# An antibody Fv against the SH2 domain of adapter protein D

How can an antibody satisfy a surface where charged side chains, exposed backbone and hydrophobic patches lie side by side? Polar groups that lose water need new partners, while nonpolar groups need a close fit. The SH2 domain of mouse SH2 domain-containing adapter protein D poses both problems. All structures and outcomes here are computed, not measured.

Target sequence: WFHGPLSRAEAENLLSLCKEGSYLVRLSETRAQDCILSLRSNQGSMHLKFARTRENQVVLGQHSGPFPSIPELVLHYSARPLPVQGAEHLALLYPV

Starting Fv: VH: EVQLVESGGGVVQPGRSLRLSCAASGFTISDYNMHWVRQAPGKGLEWVAVILSFGGITYYADSVKGRFTISRDNSKSTLYLQMNNLRAEDTAVYYCARDIDYDPDTTSAFGNNMAYWGQGTLVTVSS VL: QSVLTQPPSVSAAPGQKVTISCSGSSSNIRFISASWYQQLPGTAPKLLIYDADERPSGIPDRFSGSKSGTSATLGITGLQTGDEADYYCGTDPSPKIPIVFGGGTKLTVL

Backbone model:
């Protein structure tokens, strides 16, 4: 599910053929070293930037739990709704 | 150029309704998160409501939930705030605001960074 | 009692540096998405800082933002008389409330 450098448009093309809960992780084209979670909703595709805390842990917005790594964050939200505005009904179900 | 112009403010009695409009130009209104923010005379800023670009999903401050409705009409390039059962505490200047310019790599789902503001329209709720 | 606490006022002389703090009432308040707004007298607010430390186009680099766990800070260097304004911090306190504002800080340039 980690795709390396991938544009937003390319990610949307991949996800447009997928069902709700489909997702991938990609490297940002505009900000070096930023990782982006791209996910499919019935309302379209959503692209969310991962952030790091002062303790070098990974978060997805202000309301996710902190995790040591992106794979651990993704595993946690494979079974739980995302704590993100507009995505509170979604989980990370289907790796692309 | 991005421009936001609010209208529809005025003096109304408690319990009455009022509809605010925000005419938007220079962008497609449905592509951005759009907000209403109010400021009571001599007081600070208070967020009121948002309509997200993603799915048109709406959120409201607890102080207005159930009484106010945010909406948009993309064909008229207009944001609305329907305010029902108005109270004295609703007296404020009401601003419409748009989030900062679209980041090519991200959705504005974390978009609470209001880069563009209108001039405001005054609503006075008084008996 | 407000969710975000700012000092009610700060002052400094022209050319000096000032900082304005913003702290949450709860350990659940983070400042990853912190924003800062300037409101000149009689005008609408203007975005100075977003995502804790990013400046919109057109904001001079003498305005800076930072975060530290439970707080955010606005720094202003090279103070000018035109910087006299109210300054508001904002952050999202929960998934269903995209922003709350602090009570504001009045900056006086003496």

Numbering is sequential along each chain. Binder residues carry VH or VL, and the others belong to the target. Initially, CDR-H3 reaches from Arg8 and Arg26 across the His47 strand, CDR-H2 lies against Met46 and Gln85, and the VL loops meet Gln62 and His63. Each step applies script-chosen substitutions to the parent sequence, the best design so far.

## CDR-H3 and the neighbouring VL loops

Step 1 changes VH phenylalanine 110 to leucine and VL serine 94 to threonine. Predicted affinity holds about level, so the parent sequence stays. VH Phe110 rests against target Leu48, Leu60, Gly61 and Val84, whereas the smaller leucine finds no lasting contact. VL Thr94 keeps the backbone hydrogen bond to His63. The contacts do not explain why losing that packing costs so little.

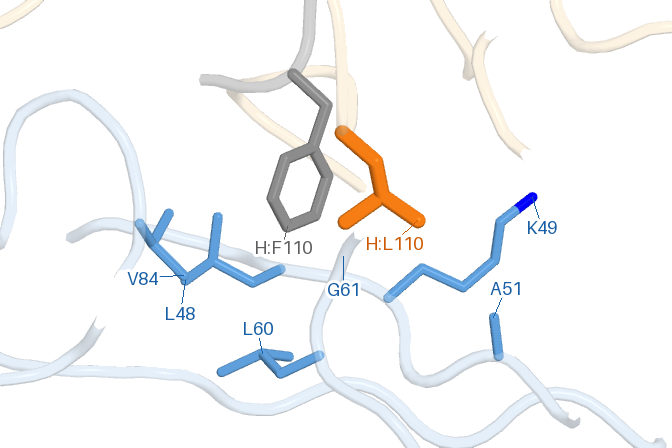
VH phenylalanine 110 to leucine near Leu48, Leu60 and Val84, with the old side chain gray, the new one orange and target residues blue. Each close-up shows one of several predicted models, with close polar atoms joined by dashes; the text follows the consensus of the predictions, so the two can differ.

Step 2 changes VH tyrosine's neighbour-free CDR-H3 position, asparagine 113, to tyrosine, and predicted affinity rises. Neither residue holds a contact with the target, and VL Arg30 loses its backbone bond to Gln62. The ring may support the loop's shape, but the contacts offer no explanation. VH Tyr113 is carried forward.

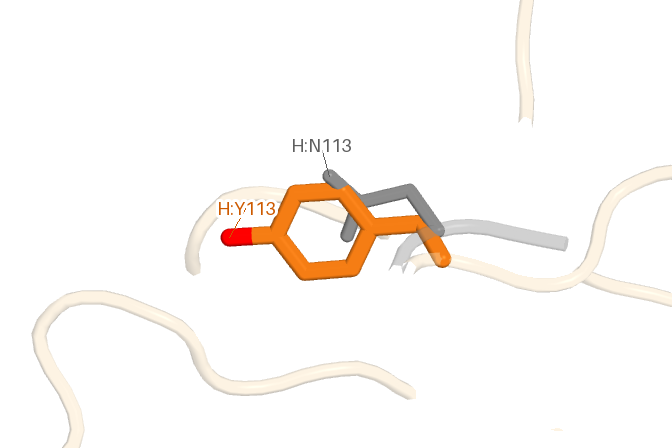
VH asparagine 113 to tyrosine, with no target residue close enough to draw.

Step 3, VH aspartate 105 to glutamate, leaves predicted affinity much the same and is not kept. Both acids hydrogen-bond to the target loop from Ser28 to Thr30. The longer glutamate adds packing against Glu29, Thr30 and Ile36 but gives up the salt bridge and backbone bond to Arg26, while VH Asp103 loses its bond to Thr30. These changes plausibly cancel.

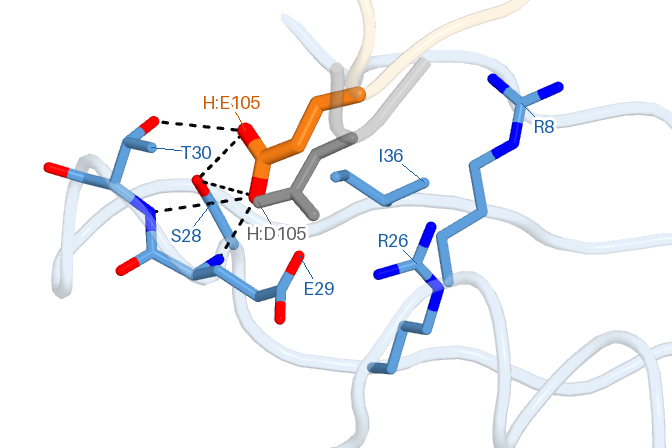
VH aspartate 105 to glutamate among target Arg26, Ser28, Glu29 and Thr30.

In step 4, VH phenylalanine 110 to serine comes with VL threonine 91 to serine. By the model, binding is about as likely as before, and neither is retained. The ring's packing gives way to a backbone bond from VH Ser110 to Gln62. That glutamine loses its bonds to VL position 91 and the backbones of VL Phe31, VL Ile32 and VL Asp92, while the VL Pro95 backbone gains one to Gln85. The polar network seems able to rearrange.

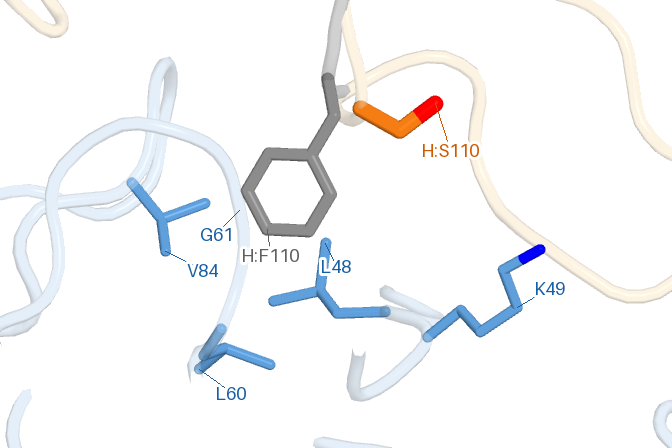
VH phenylalanine 110 to serine beside target Leu48, Leu60, Gly61 and Val84.

Step 5 changes VH aspartate 103 to serine and VL serine 33 to aspartate. Predicted affinity falls, and both are dropped. VH position 103 trades its bond to Thr30 for a backbone bond to Arg8, and VL position 33 still lies against Gln62. VL Glu54 gains a salt bridge with Arg31, but VL Phe31 and VL Asp92 lose bonds to Gln62. The relocated charge may unsettle this region, though either substitution could be responsible.

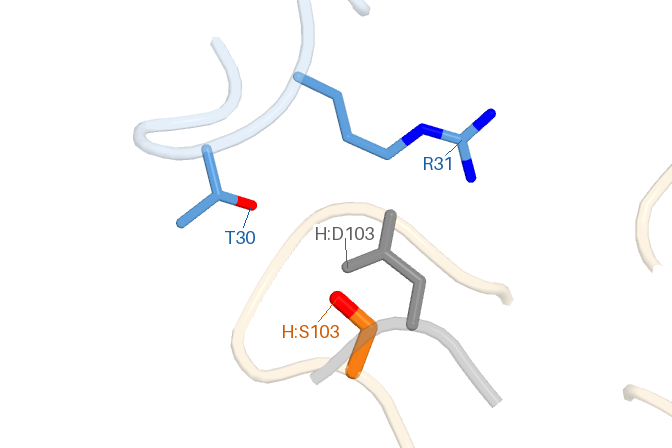
VH aspartate 103 to serine near target Thr30 and Arg31.

## Around target Gln62 and the Ser28 loop

Step 6 pairs VH phenylalanine 110 to lysine with VL aspartate 92 to threonine. The model finds this design less likely to bind, so the parent sequence stands. Lysine, whose charge is a poor match for the Leu48 patch, leaves it and only grazes Gln62. VL Thr92 still bonds to His63 but lacks the aspartate's backbone bonds and its side-chain bond to Gln62. Either loss could matter.

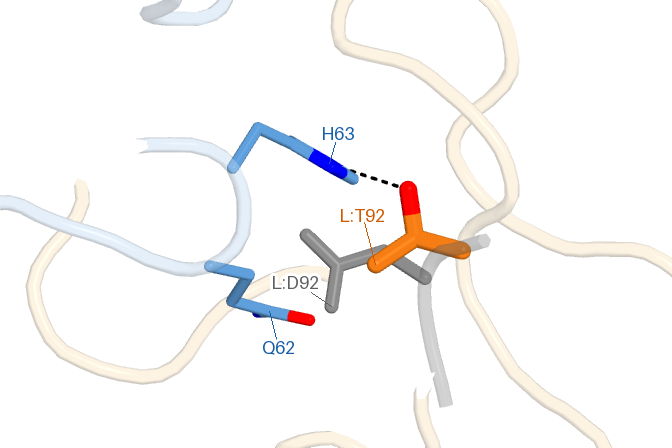
VL aspartate 92 to threonine beside target Gln62 and His63.

Step 7 combines VH methionine 114 to leucine with VL aspartate 92 to threonine, and predicted affinity falls. VH position 114 has no stable target contact in either form. VL Thr92 keeps the backbone bonds this time, yet the side-chain bond to Gln62 is again missing. That is a possible cause, although an indirect effect of the leucine is not excluded. Neither is kept.

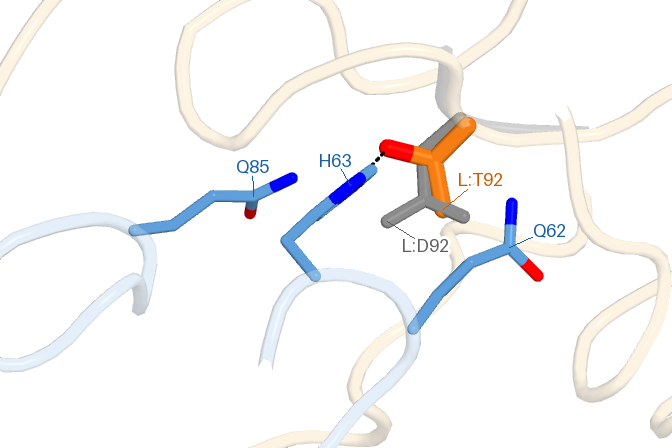
VL aspartate 92 to threonine with target Gln62, His63 and Gln85.

Step 8 changes VH aspartate 105 to glutamate and VL phenylalanine 31 to tyrosine. The result is more likely to bind, by the model, and becomes the parent sequence. Glutamate again exchanges Arg26 contacts for packing against Glu29 and Ile36. VL Tyr31 leans on Gln62 in place of a backbone bond, and packing grows elsewhere at Ser45, Met46 and His63, though VL Arg30 loses hydrogen bonds. Since glutamate alone is neutral in step 3, the gain probably comes from the tyrosine or the combination.

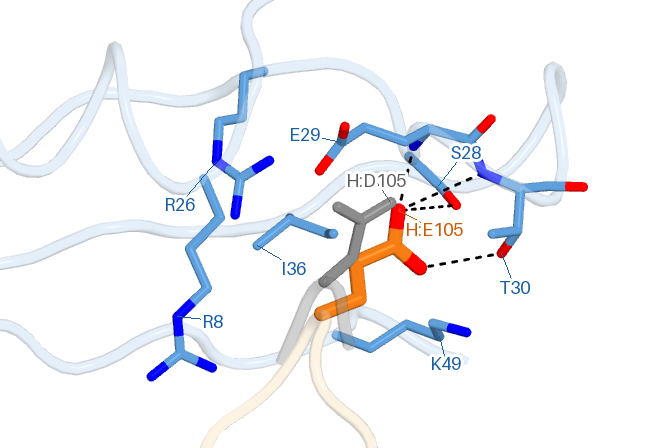
VH aspartate 105 to glutamate near target Arg26, Ser28, Glu29, Thr30 and Ile36.

## CDR-H2 and the far end of CDR-H3

With step 9, VH phenylalanine 54 to glycine and VL proline 93 to arginine, predicted affinity falls sharply. In the parent sequence, which stays, VH Phe54 covers Ser41 and the stretch from Gln43 to Met46, while VL Pro93 just brushes His63. The variant cannot be placed reliably on the target, so its contacts are unknown. Removing the ring and loosening both loops are plausible causes.

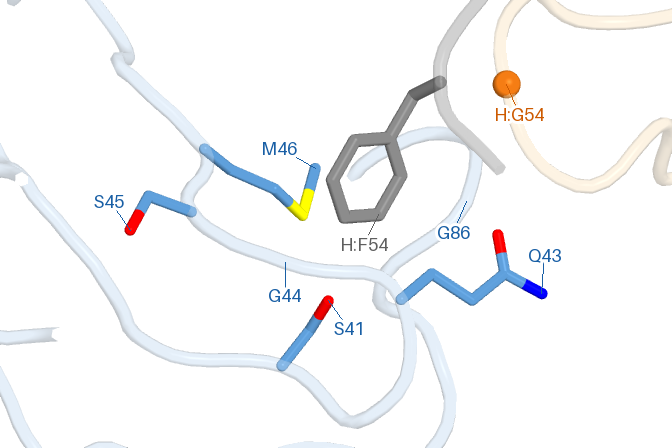
VH phenylalanine 54 to glycine beside target Ser41, Gln43, Gly44 and Met46.

Step 10 makes VH methionine 114 to leucine alone. Predicted affinity hardly moves, and the substitution is left behind. Neither hydrophobic side chain engages the target steadily. This points toward VL Thr92 as the liability in step 7, although the parent sequence has since changed.

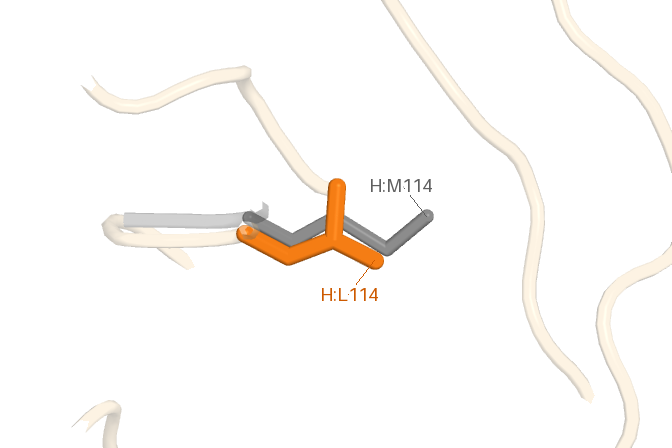
VH methionine 114 to leucine, with no target residue within drawing distance.

Step 11 changes VH phenylalanine 54 to valine and VH asparagine 112 to arginine. By the model, the design is far less likely to bind, and it is discarded. Valine reaches only Gln43 of the surface the ring covered, and arginine loses the asparagine's hydrogen bond to Gln85. VH Ile57 and VH Tyr59 also let go of Gly86. CDR-H2 may need the broad ring to seat itself, but the bulky new cation could be equally harmful.

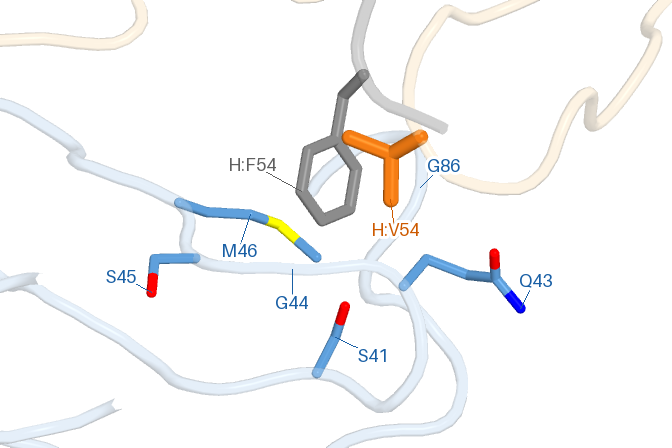
VH phenylalanine 54 to valine near target Gln43, Met46 and Gly86.

Step 12 brings VH phenylalanine 110 to isoleucine and VL proline 98 to isoleucine; predicted affinity falls, and neither stays. VH Ile110 leaves the hydrophobic patch and merely skims Gln62, while VL Ile98 packs against Gln85 more fully than proline does. Loss of that patch is tolerated in steps 1 and 4, so the cost may lie in loop shape, through isoleucine's branching or the missing proline.

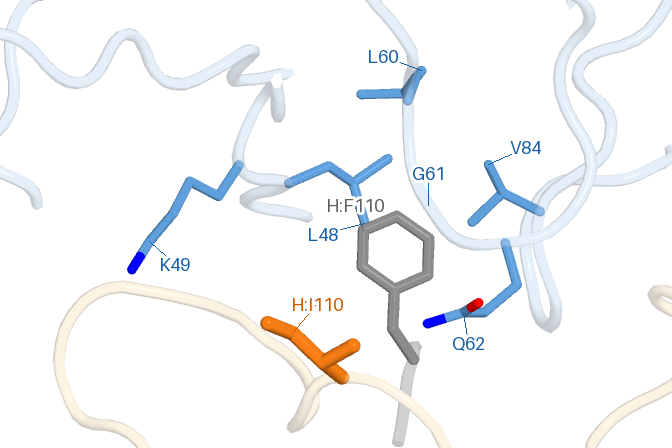
VH phenylalanine 110 to isoleucine among target Leu48, Leu60, Gln62 and Val84.

## The target loops at Ser28, His63 and Gln85

Step 13 changes VH tyrosine 59 to proline and VH glutamate 105 to glutamine. Predicted affinity falls steeply, and the pair is dropped. Proline loses the tyrosine's packing against Gln85 and Glu88 and its bonds to Gly86 and Glu88, and may also distort the backbone. Neutral glutamine bonds to Arg8 and Arg26 instead of the Ser28 loop. With both sites altered, the blame cannot be divided.

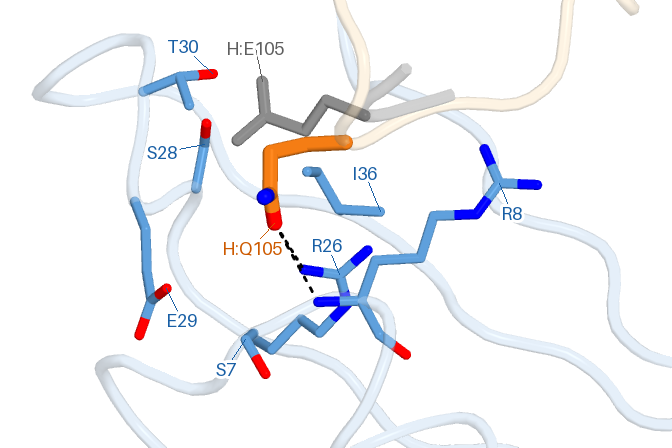
VH glutamate 105 to glutamine near target Arg8, Arg26, Ser28 and Thr30.

Step 14, VL serine 94 to asparagine with VL proline 98 to aspartate, makes binding less likely by the model and is not kept. VL Asn94 gains a backbone bond to His63, but VL Asp92 loses its side-chain bond and packing there. VL Asp98 lacks the proline's slight contact with Gln85. As in step 12, replacing this proline may relax a useful CDR-L3 shape.

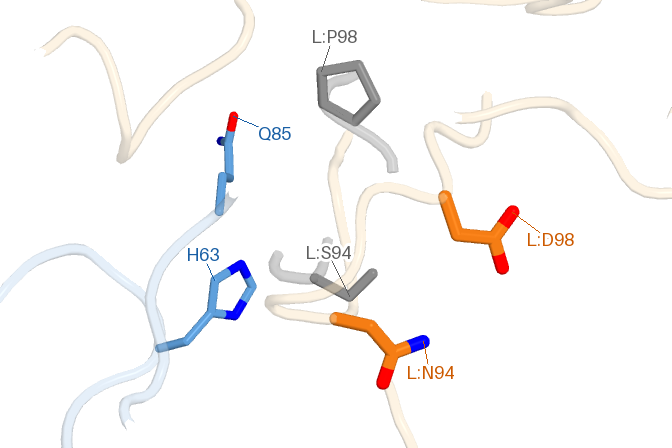
VL serine 94 to asparagine and VL proline 98 to aspartate, with target His63 and Gln85.

Step 15 returns VH glutamate 105 to aspartate and changes VL aspartate 92 to threonine. Predicted affinity is about unchanged, so the parent sequence remains. The shorter acid recovers the Arg26 salt bridge but loses bonds to Glu29 and Thr30. VL Thr92 packs against Gln62 and His63, keeping only the backbone bond to the latter. Threonine may cost less here because this parent sequence already lacks the VL Asp92 bond to Gln62.

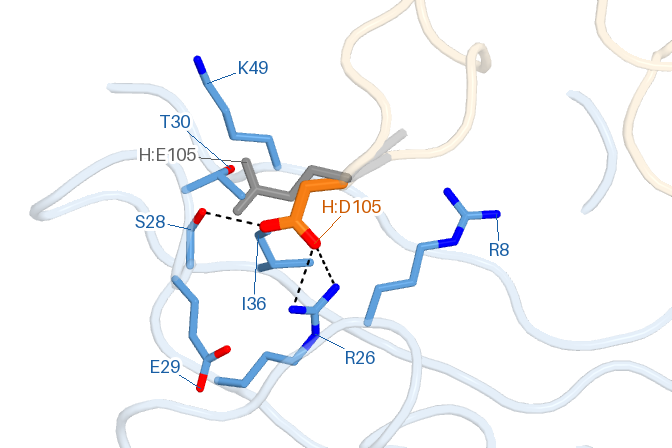
VH glutamate 105 to aspartate beside target Arg26, Ser28 and Ile36.

Step 16 changes VH leucine 52 to phenylalanine and VH serine 108 to aspartate. A large fall in predicted affinity follows, and both are discarded. Phenylalanine lies against Gln85 as leucine does, and aspartate loses only a glancing contact with it. These differences do not explain so large a fall, though crowding or an unpartnered charge might.

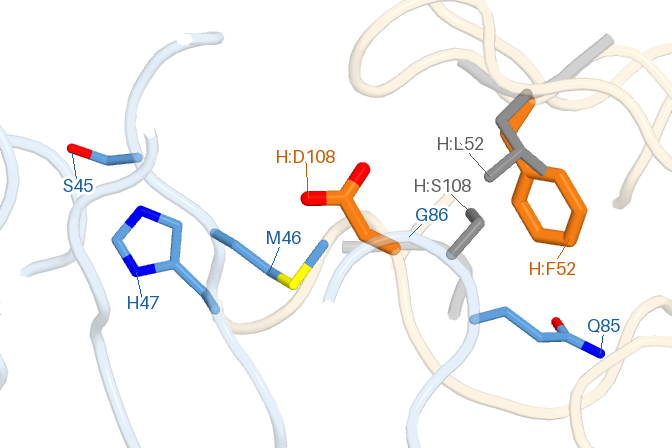
VH leucine 52 to phenylalanine and VH serine 108 to aspartate near target Met46, His47 and Gln85.

Step 17 changes VH asparagine 112 to aspartate and VL aspartate 92 to serine. Predicted affinity rises, and both are kept. VH Asp112 preserves the hydrogen bond to Gln85, possibly as a stronger acceptor. VL Ser92 holds a side-chain bond to His63 without the former packing or backbone bond, and the VH Phe110 backbone gains a bond to Gln62. Neither substitution is tested alone, so the credit belongs to the pair.

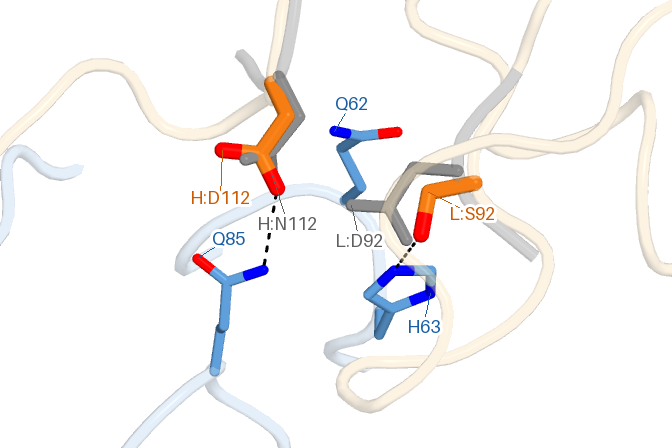
VL aspartate 92 to serine and VH asparagine 112 to aspartate, with target Gln62, His63 and Gln85.

## The whole interface

The step 17 design is the best overall, and by the model far more likely to bind than the start, with a moderately confident predicted interface. It carries VH Glu105, VH Asp112, VH Tyr113, VL Tyr31 and VL Ser92.

Final Fv: VH: EVQLVESGGGVVQPGRSLRLSCAASGFTISDYNMHWVRQAPGKGLEWVAVILSFGGITYYADSVKGRFTISRDNSKSTLYLQMNNLRAEDTAVYYCARDIDYDPETTSAFGDYMAYWGQGTLVTVSS VL: QSVLTQPPSVSAAPGQKVTISCSGSSSNIRYISASWYQQLPGTAPKLLIYDADERPSGIPDRFSGSKSGTSATLGITGLQTGDEADYYCGTSPSPKIPIVFGGGTKLTVL

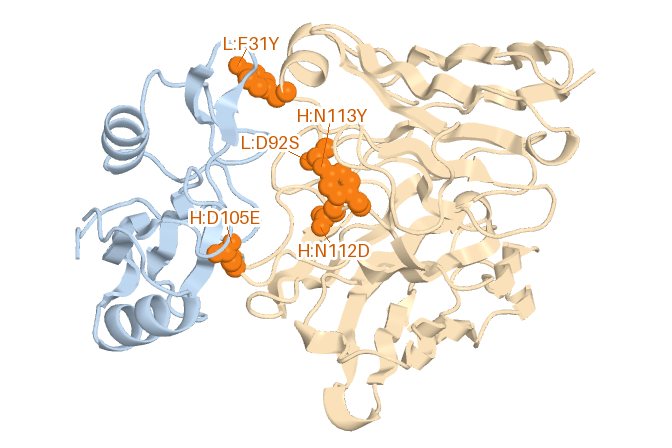
The final complex, with the target pale blue, the binder pale orange and side chains that differ from the start as orange spheres.

In CDR-H3, the predictions favor an acid of either length at VH position 105 for the Ser28 loop, and a compact hydrogen-bond acceptor at VH position 112 for Gln85. VH Thr107 pairs with the His47 backbone, and VH Asp103 forms a salt bridge with Lys49. Tyrosine is favored at VH position 113 despite having no steady target contact. VH Phe110 covers Leu48, although designs with leucine or serine there fare similarly.

In CDR-H2, the favored designs keep VH Leu52 against Gln85, a broad ring at VH position 54 over Gln43 and Met46, and a hydrogen-bonding aromatic at VH position 59 for Gly86 and Glu88. They also have tyrosine at VL position 31, finally resting on Pro66, and a small polar residue at VL position 92 for His63.

The warnings all come from paired substitutions and are therefore tentative. The predictions disfavor shrinking VH Phe54, enlarging VH Leu52, putting proline at VH position 59, or replacing VL Pro93 or VL Pro98. They also weigh against aspartate at VH position 108 or VL position 33, and positive charge at VH positions 110 and 112.